# Replacements in a minibinder against an ASCH domain-containing protein

Target, an ASCH domain-containing protein from Alphaproteobacteria: MTVPPAATPCRALSIKQPWAHHIVCGRKDVENRSWNTAYRGTLLVHAARSTAEDPDLIRRLDLPLGGIVGAVDVVECVTDHPSPWFFGPIGWVLANPRPLPFTLCRGRLGLFTPDLTARQWETIAVALTAGAGAS

Starting binder: MDKLSPEDLAEYEALVEAILEMFAALNAAAREFRKKYPGFRGKGTYLRFMKSWLRKNGYADLLSTKLFKKMEASFFSDDDDFDQ

The predicted pose of the binder on its target:
Amino acid sequence: MTVPPAATPCRALSIKQPWAHHIVCGRKDVENRSWNTAYRGTLLVHAARSTAEDPDLIRRLDLPLGGIVGAVDVVECVTDHPSPWFFGPIGWVLANPRPLPFTLCRGRLGLFTPDLTARQWETIAVALTAGAGAS
Amino acid sequence: MDKLSPEDLAEYEALVEAILEMFAALNAAAREFRKKYPGFRGKGTYLRFMKSWLRKNGYADLLSTKLFKKMEASFFSDDDDFDQ
């Protein structure tokens, strides 16, 4: 059963570890970029293959690479923010962090729609629904 | 390769928190700097301000650490420097 067309596939952003982890766990509430976006709402967090830390440390922290690890909501893009995570020039303000099942996929530059199978999208959609209203 | 022990993981998490407290103080100072010098918007200008501020405020030893140099490179790399 295919997902109805009214459910637009979420866009993703590739982010280096360990920052992708800190975003998904809710510690990092701003992502810094050199460019603005009008994109709002659900953003899939893709853990890039390259890392911001020593690769051996990333492995010892047991952090995944090369796939989707969670989601956030893009609330606003700002040029000034009190968060210790804001360095600019553009801060993407993030909210509602939640982990998702790891989904191996290739990253791309900028905002992108992951090239996933219908089953992978369904798994993500179910996980997003469970996280949004679990009771 | 072995995962970090719980003790080593806790130590790493404590270091991250200490660095974030420093960045919060730096960000507050940087916001005041931008109010005084609104024409300065380049990454290079911000980096020079950051290093000067850290030296003046007792964080000079941090500037030479491997951890800070790695974090500095991560903060100022291009957003689209994506590895395949």

All structures and outcomes here are computed, so the rankings reflect predicted interfaces rather than measured affinities.

## Trial 1: Phe23Ile

Problem: Phe23, in the binder's first helix, rests against target Pro84 and Phe87. How does Phe23Ile compare with the starting design, the first reference?

Solution: It ranks lower, with no reliable placement on the target. Isoleucine, shorter and branched near the backbone, probably fits this hydrophobic patch poorly.

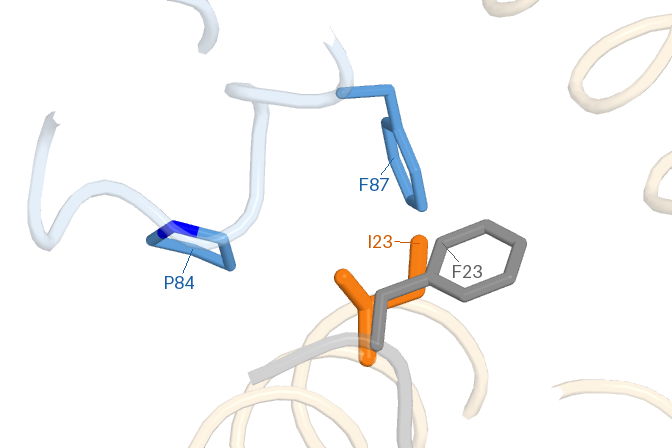
Phe23Ile beside target Pro84 and Phe87, with the old side chain gray, the new one orange and target residues blue. Here and below, any dashes link polar atoms that lie close in one sampled model; only those that persist from model to model count as bonds in the text.

## Trial 2: Val16Ile+Leu20Met

Problem: In the same helix, Val16 grazes target His22 and Arg27, while Leu20 contacts target Arg27 and Trp85. What does Val16Ile+Leu20Met do?

Solution: Predicted affinity rises, making this the reference. Ile16 packs against both residues that valine grazed, and Met20 keeps leucine's partners. Isoleucine's extra carbon may fill a gap, but neither replacement is tested alone here.

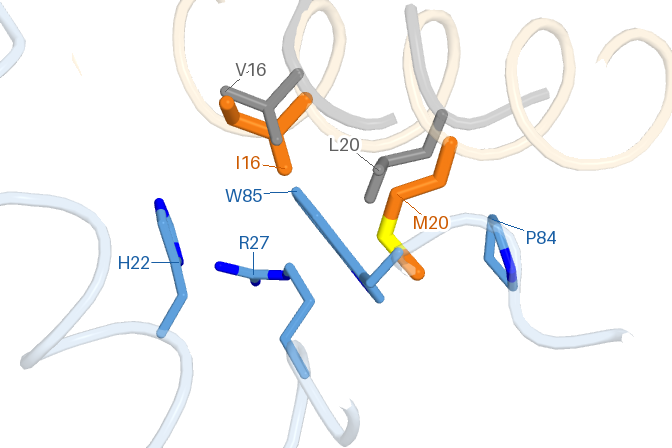
Val16Ile+Leu20Met with target His22, Arg27, Pro84 and Trp85.

## Trial 3: Phe23Leu+Tyr46Phe

Problem: Binder Phe23 touches target Pro84 and Phe87, and Tyr46, in the second helix, also meets that Phe87. How does Phe23Leu+Tyr46Phe fare?

Solution: The pair is predicted to be neutral, so the reference stays. In a shifted pose, Leu23 contacts target Trp85 and Phe87, and Phe46 lies along target Phe87, Gly88 and Pro89. Both remain hydrophobic, which may preserve enough packing.

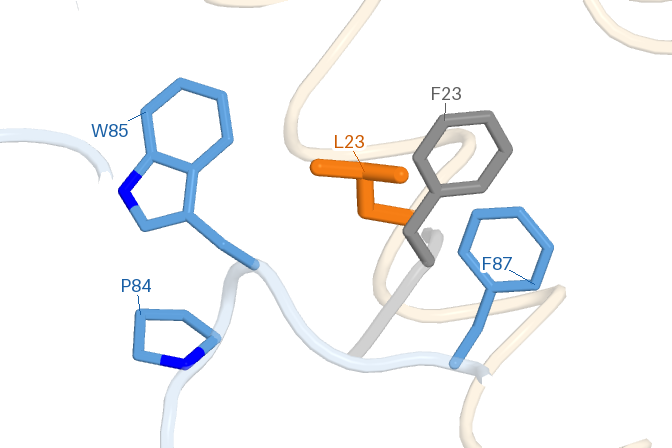
Phe23Leu with target Pro84, Trp85 and Phe87.

## Trial 4: Asn27Lys

Problem: Asn27, in the binder's first helix, hydrogen-bonds to the backbone of target His81, Pro82 and Ser83. What follows from Asn27Lys?

Solution: The design ranks higher and becomes the reference. The pose shifts, and lysine keeps all three bonds while packing against target Phe86. Its amine likely suits the loop's carbonyl oxygens, and its long stem adds nonpolar contact.

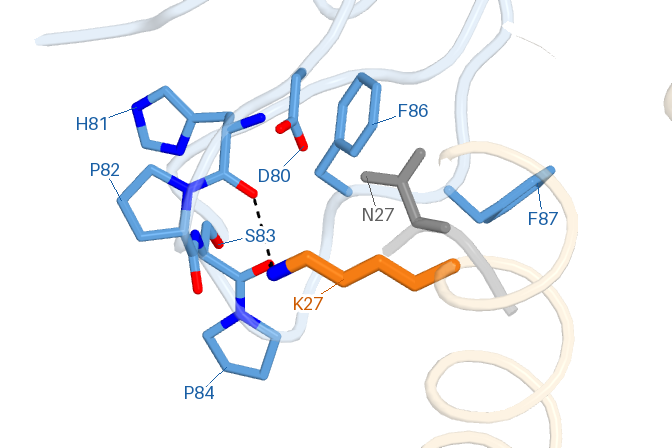
Asn27Lys at the target loop spanning Asp80 to Phe87.

## Trial 5: Met20Leu

Problem: Binder Met20 now sits against target Pro84 and Trp85. What happens when Met20Leu restores the original residue?

Solution: The replacement is predicted to be beneficial and is carried forward. Leucine has the same partners, so local contacts do not explain the gain, though its lower flexibility may help. Elsewhere, binder Arg31 gains packing against target Asp80, and binder Ser77 hydrogen-bonds to target Lys16.

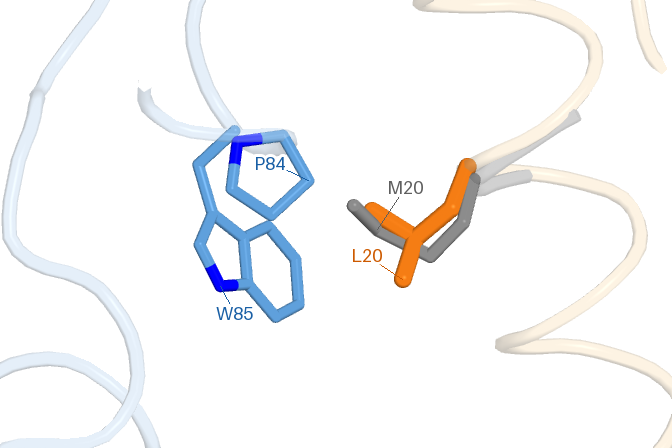
Met20Leu with target Pro84 and Trp85.

## Trial 6: Tyr12Phe+Arg31His

Problem: In the first helix, Tyr12 contacts target Pro18, His22 and Leu61 and hydrogen-bonds to that histidine, while Arg31 forms a salt bridge with target Asp80. How does Tyr12Phe+Arg31His rank?

Solution: Far lower, with no dependable pose. Losing tyrosine's hydroxyl, arginine's reach and charge, or both could be responsible.

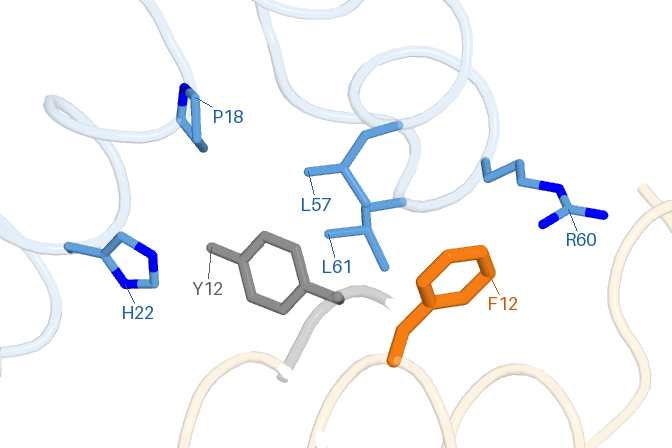
Tyr12Phe with target Pro18, His22 and Leu61.

## Trial 7: Tyr46Phe

Problem: Binder Tyr46 now hydrogen-bonds to the backbone of target Phe87 and lies against target Gly88 and Pro89. What does Tyr46Phe do alone?

Solution: Predicted affinity falls sharply. The pose moves, and Phe46 keeps only target Pro89. The hydroxyl probably helps anchor this pose, although trial 3 shows that its importance depends on the surrounding design.

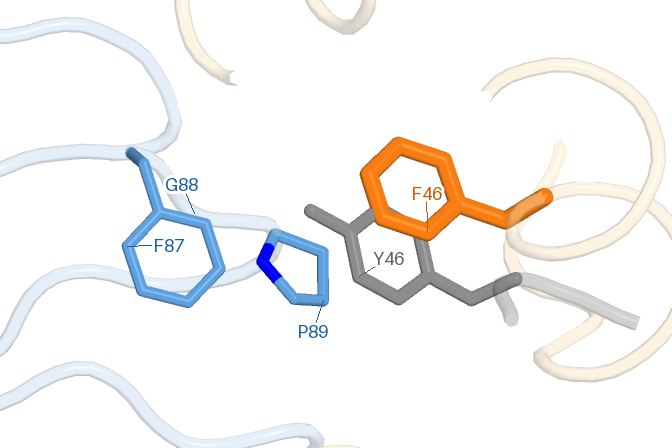
Tyr46Phe with target Phe87, Gly88 and Pro89.

## Trial 8: Phe23Asn+Ala30Ser

Problem: Binder Phe23 packs against target Trp85 and Phe87, and Ala30, two turns along the helix, brushes that Phe87. What comes of Phe23Asn+Ala30Ser?

Solution: The pair is predicted to be strongly deleterious. Both new side chains only skim the target loop. Lost aromatic packing is a plausible cause, but this trial cannot separate the replacements.

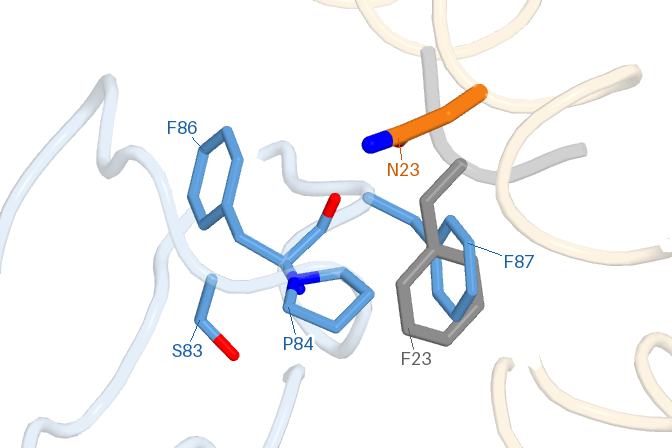
Phe23Asn with target Ser83, Pro84, Phe86 and Phe87.

## Trial 9: Phe23Asn

Problem: The reference still has Phe23 against target Trp85 and Phe87. How does Phe23Asn fare by itself?

Solution: It ranks far lower, so it suffices for a large loss without Ala30Ser. Asparagine merely grazes target Ser83 and Pro84. A small polar amide apparently cannot cover the two aromatic side chains.

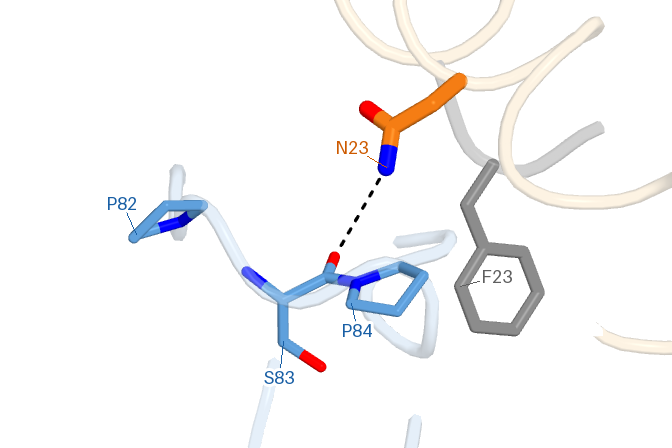
Phe23Asn with target Pro82, Ser83 and Pro84.

## Trial 10: Asp2Ala

Problem: Asp2, in the binder's N-terminal loop, lies near the like-charged target Asp62. What is the effect of Asp2Ala?

Solution: Predicted affinity drops steeply. Alanine finds no stable partner, and binder Met1 loses target His21, Leu61 and Leu63. Removing a repulsion would be expected to help, so aspartate may instead be positioning the terminus.

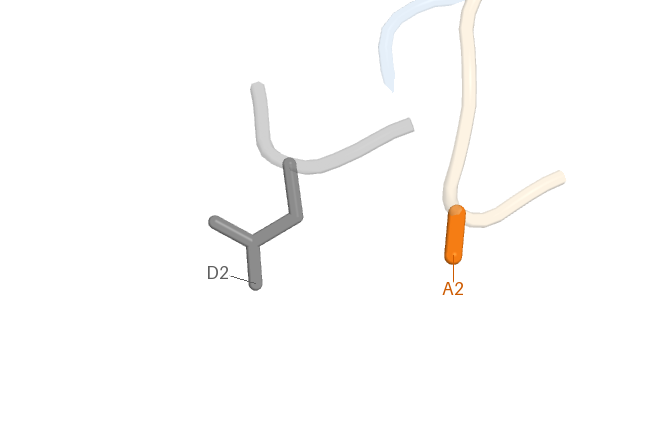
Asp2Ala, with no target residue close enough to be drawn.

## Trial 11: Tyr12Glu

Problem: Binder Tyr12 sits among target Pro18, His22 and Leu61, hydrogen-bonded to the histidine. How does Tyr12Glu compare?

Solution: It ranks lower. Glutamate retains only target Leu61, and binder Ile16 loses target Trp19. A carboxylate is probably a poor substitute for a ring that offers both broad packing and a hydroxyl.

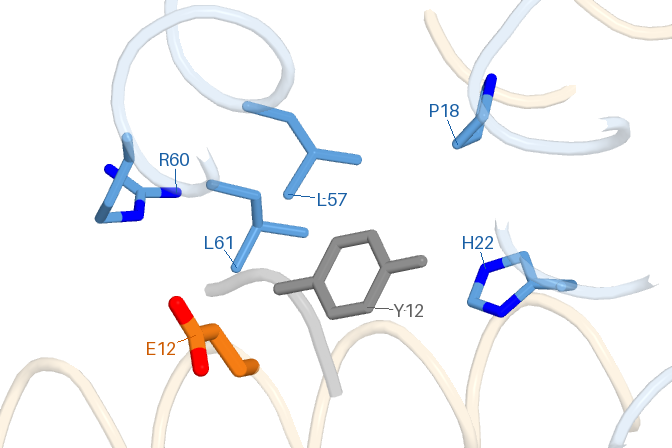
Tyr12Glu with target Pro18, His22 and Leu61.

## Trial 12: Lys27Ile

Problem: Binder Lys27 bonds to the backbone of target His81 and Ser83 and leans on target Phe86. What does Lys27Ile bring?

Solution: A large fall in predicted affinity, and no trustworthy pose. Unlike asparagine and lysine, isoleucine has no side-chain donor, so it likely leaves the loop's carbonyls without a partner.

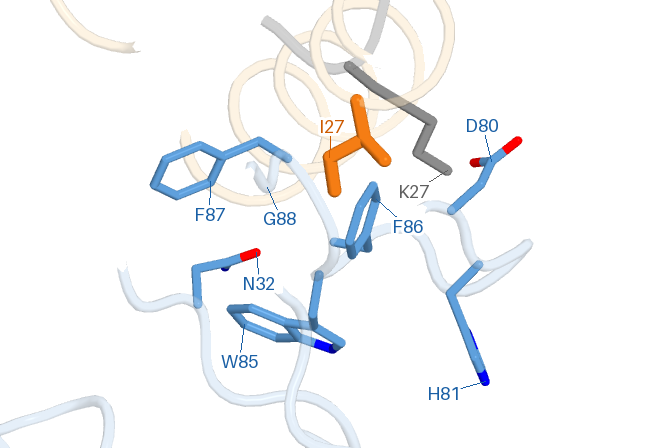
Lys27Ile near target His81, Trp85, Phe86 and Phe87.

## Trial 13: Ser74Gln

Problem: Ser74, in the binder's fourth helix, lightly touches target Lys16 and Ala52. How does Ser74Gln fare?

Solution: It is predicted to be strongly deleterious. Glutamine contacts target Ile15, Lys16 and Trp19 and bonds to the backbone of that lysine. However, the pose shifts, and binder Met1 and Tyr12 lose contacts. The longer side chain may gain its partners by displacing the binder.

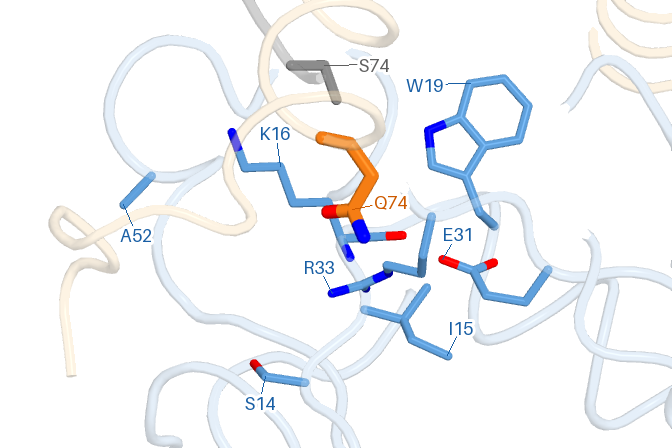
Ser74Gln with target Ile15, Lys16, Trp19 and Ala52.

## Trial 14: Arg34Asn+Phe82Gln

Problem: Arg34, in the first helix, contacts target Thr79 and Asp80 and bonds to the threonine's backbone. Phe82, in the binder's tail, skims target Arg33 and Gly107 to Leu109. What does Arg34Asn+Phe82Gln do?

Solution: Predicted affinity rises, and both replacements enter the reference. Asn34 bonds to the backbone of target Thr79 and Pro89, while Gln82 settles against target Trp35. The compact amide's bridge or the tail's firmer contact could explain the gain.

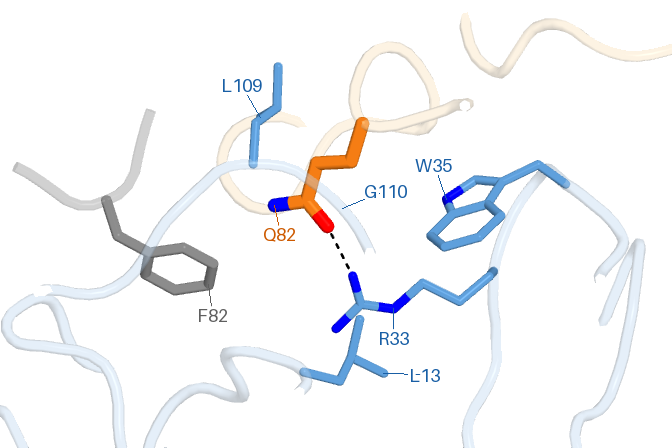
Phe82Gln with target Arg33, Trp35 and Leu109.

## Trial 15: Tyr46Phe+Ser74Asn

Problem: Binder Tyr46 bonds to the backbone of target Phe87 and contacts target Gly88 and Pro89, while binder Ser74 touches target Ala52. Where does Tyr46Phe+Ser74Asn rank?

Solution: About level with the reference, which stays. Phe46 keeps the packing without the bond. Asn74, shorter than glutamine, hydrogen-bonds to target Lys16 and the backbone of target Ala52. These bonds may offset the missing hydroxyl, though the reference has also changed since trial 7.

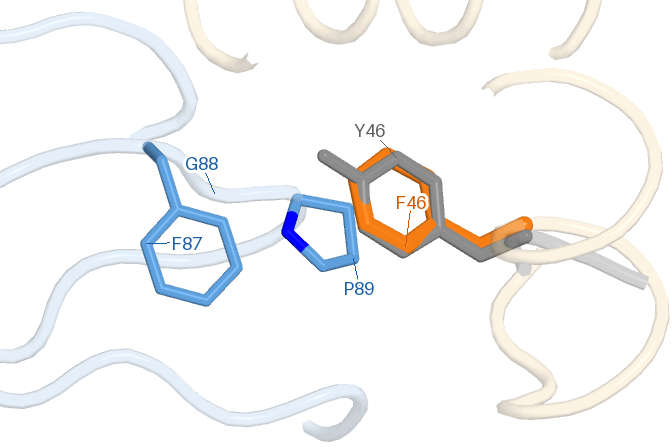
Tyr46Phe with target Phe87, Gly88 and Pro89.

## Trial 16: Ala30Ser

Problem: Binder Ala30 makes glancing contact with target Phe86, Phe87 and Gly88. What does Ala30Ser do alone?

Solution: It is predicted to be neutral and is not kept. Serine also brushes target Thr79 and Pro89 but forms no hydrogen bond to the target. Either small side chain seems to fit.

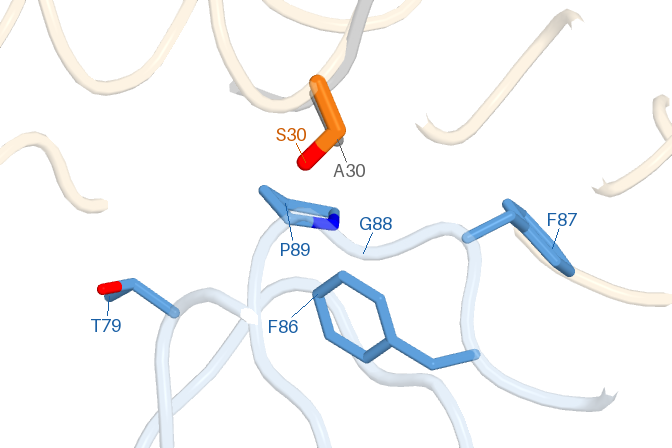
Ala30Ser with target Thr79 and Phe86 to Pro89.

## Trial 17: Leu20Pro

Problem: Leu20, midway along the binder's first helix, packs against target Pro84 and Trp85. What results from Leu20Pro?

Solution: The design ranks far lower, and its placement is uncertain. Proline lacks the reach of leucine or methionine and probably distorts the helix that carries much of the interface.

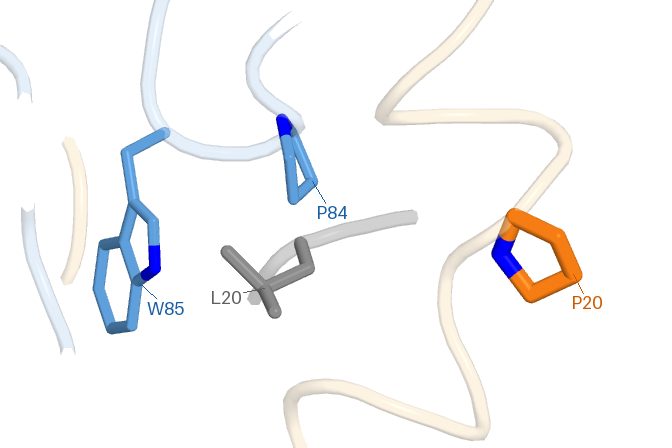
Leu20Pro with target Pro84 and Trp85.

## Trial 18: Arg41Phe+Leu47Phe

Problem: Arg41, in a binder loop, lies against target Trp35 and Asn36, while Leu47, in the second helix, has no lasting target contact. How does Arg41Phe+Leu47Phe fare?

Solution: Predicted affinity falls steeply, and no convincing pose emerges. Phe41 may lose a favorable cation–aromatic contact, or Phe47 may crowd the binder's own fold; the trial cannot tell which.

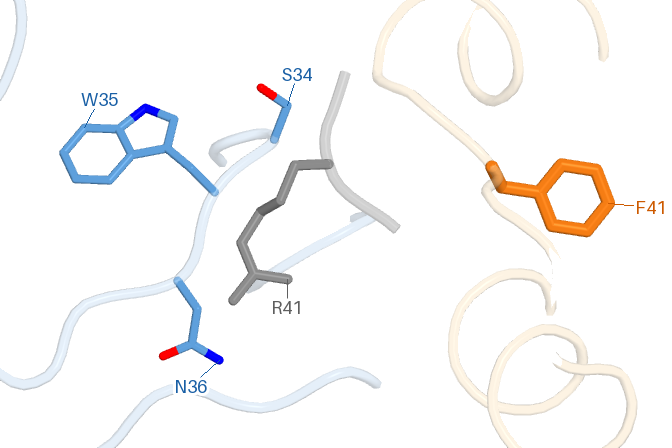
Arg41Phe with target Ser34, Trp35 and Asn36.

## What this target wants from a binder

The best design comes from trial 14 and carries Val16Ile+Asn27Lys+Arg34Asn+Phe82Gln. It ranks far higher than the start, with a confidently predicted interface.

Final binder: MDKLSPEDLAEYEALIEAILEMFAALKAAAREFNKKYPGFRGKGTYLRFMKSWLRKNGYADLLSTKLFKKMEASFFSDDDDQDQ

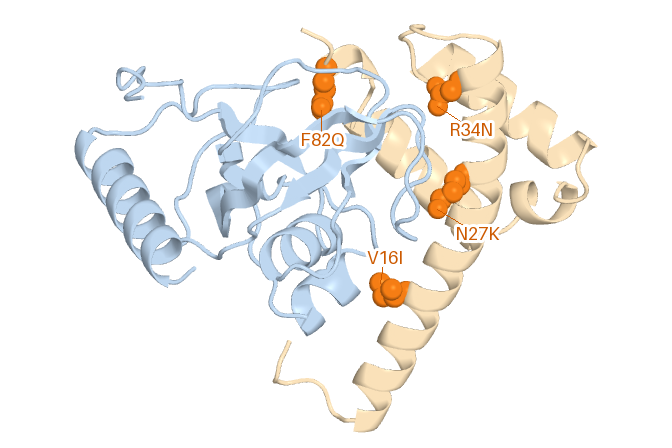
The final complex, with the target pale blue, the binder pale orange and side chains that differ from the start as orange spheres.

The predictions favor a binder that covers the target's Thr79 to Pro89 loop with hydrophobic side chains and hydrogen-bonds to its backbone. Binder Ile16, Leu20 and Phe23 supply the packing, around target Trp19, Pro84, Trp85 and Phe87. Position 27 needs a donor, with lysine preferred, and binder Asn34 and Tyr46 add further backbone bonds. Asn34 is supported only together with Gln82, and the Tyr46 hydroxyl is dispensable in some combinations.

Beyond that loop, the favored design keeps Tyr12 against target His22 and Leu61, Asp2 beside the well-packed Met1, and Arg41 against target Trp35. Binder Arg31 pairs with target Asp80, though neither arginine is tested alone. Small residues suit binder positions 30 and 74.

The predictions disfavor isoleucine or asparagine at binder position 23, isoleucine at 27, proline at 20, glutamate at 12, alanine at 2 and glutamine at 74, where new local contacts come with losses elsewhere.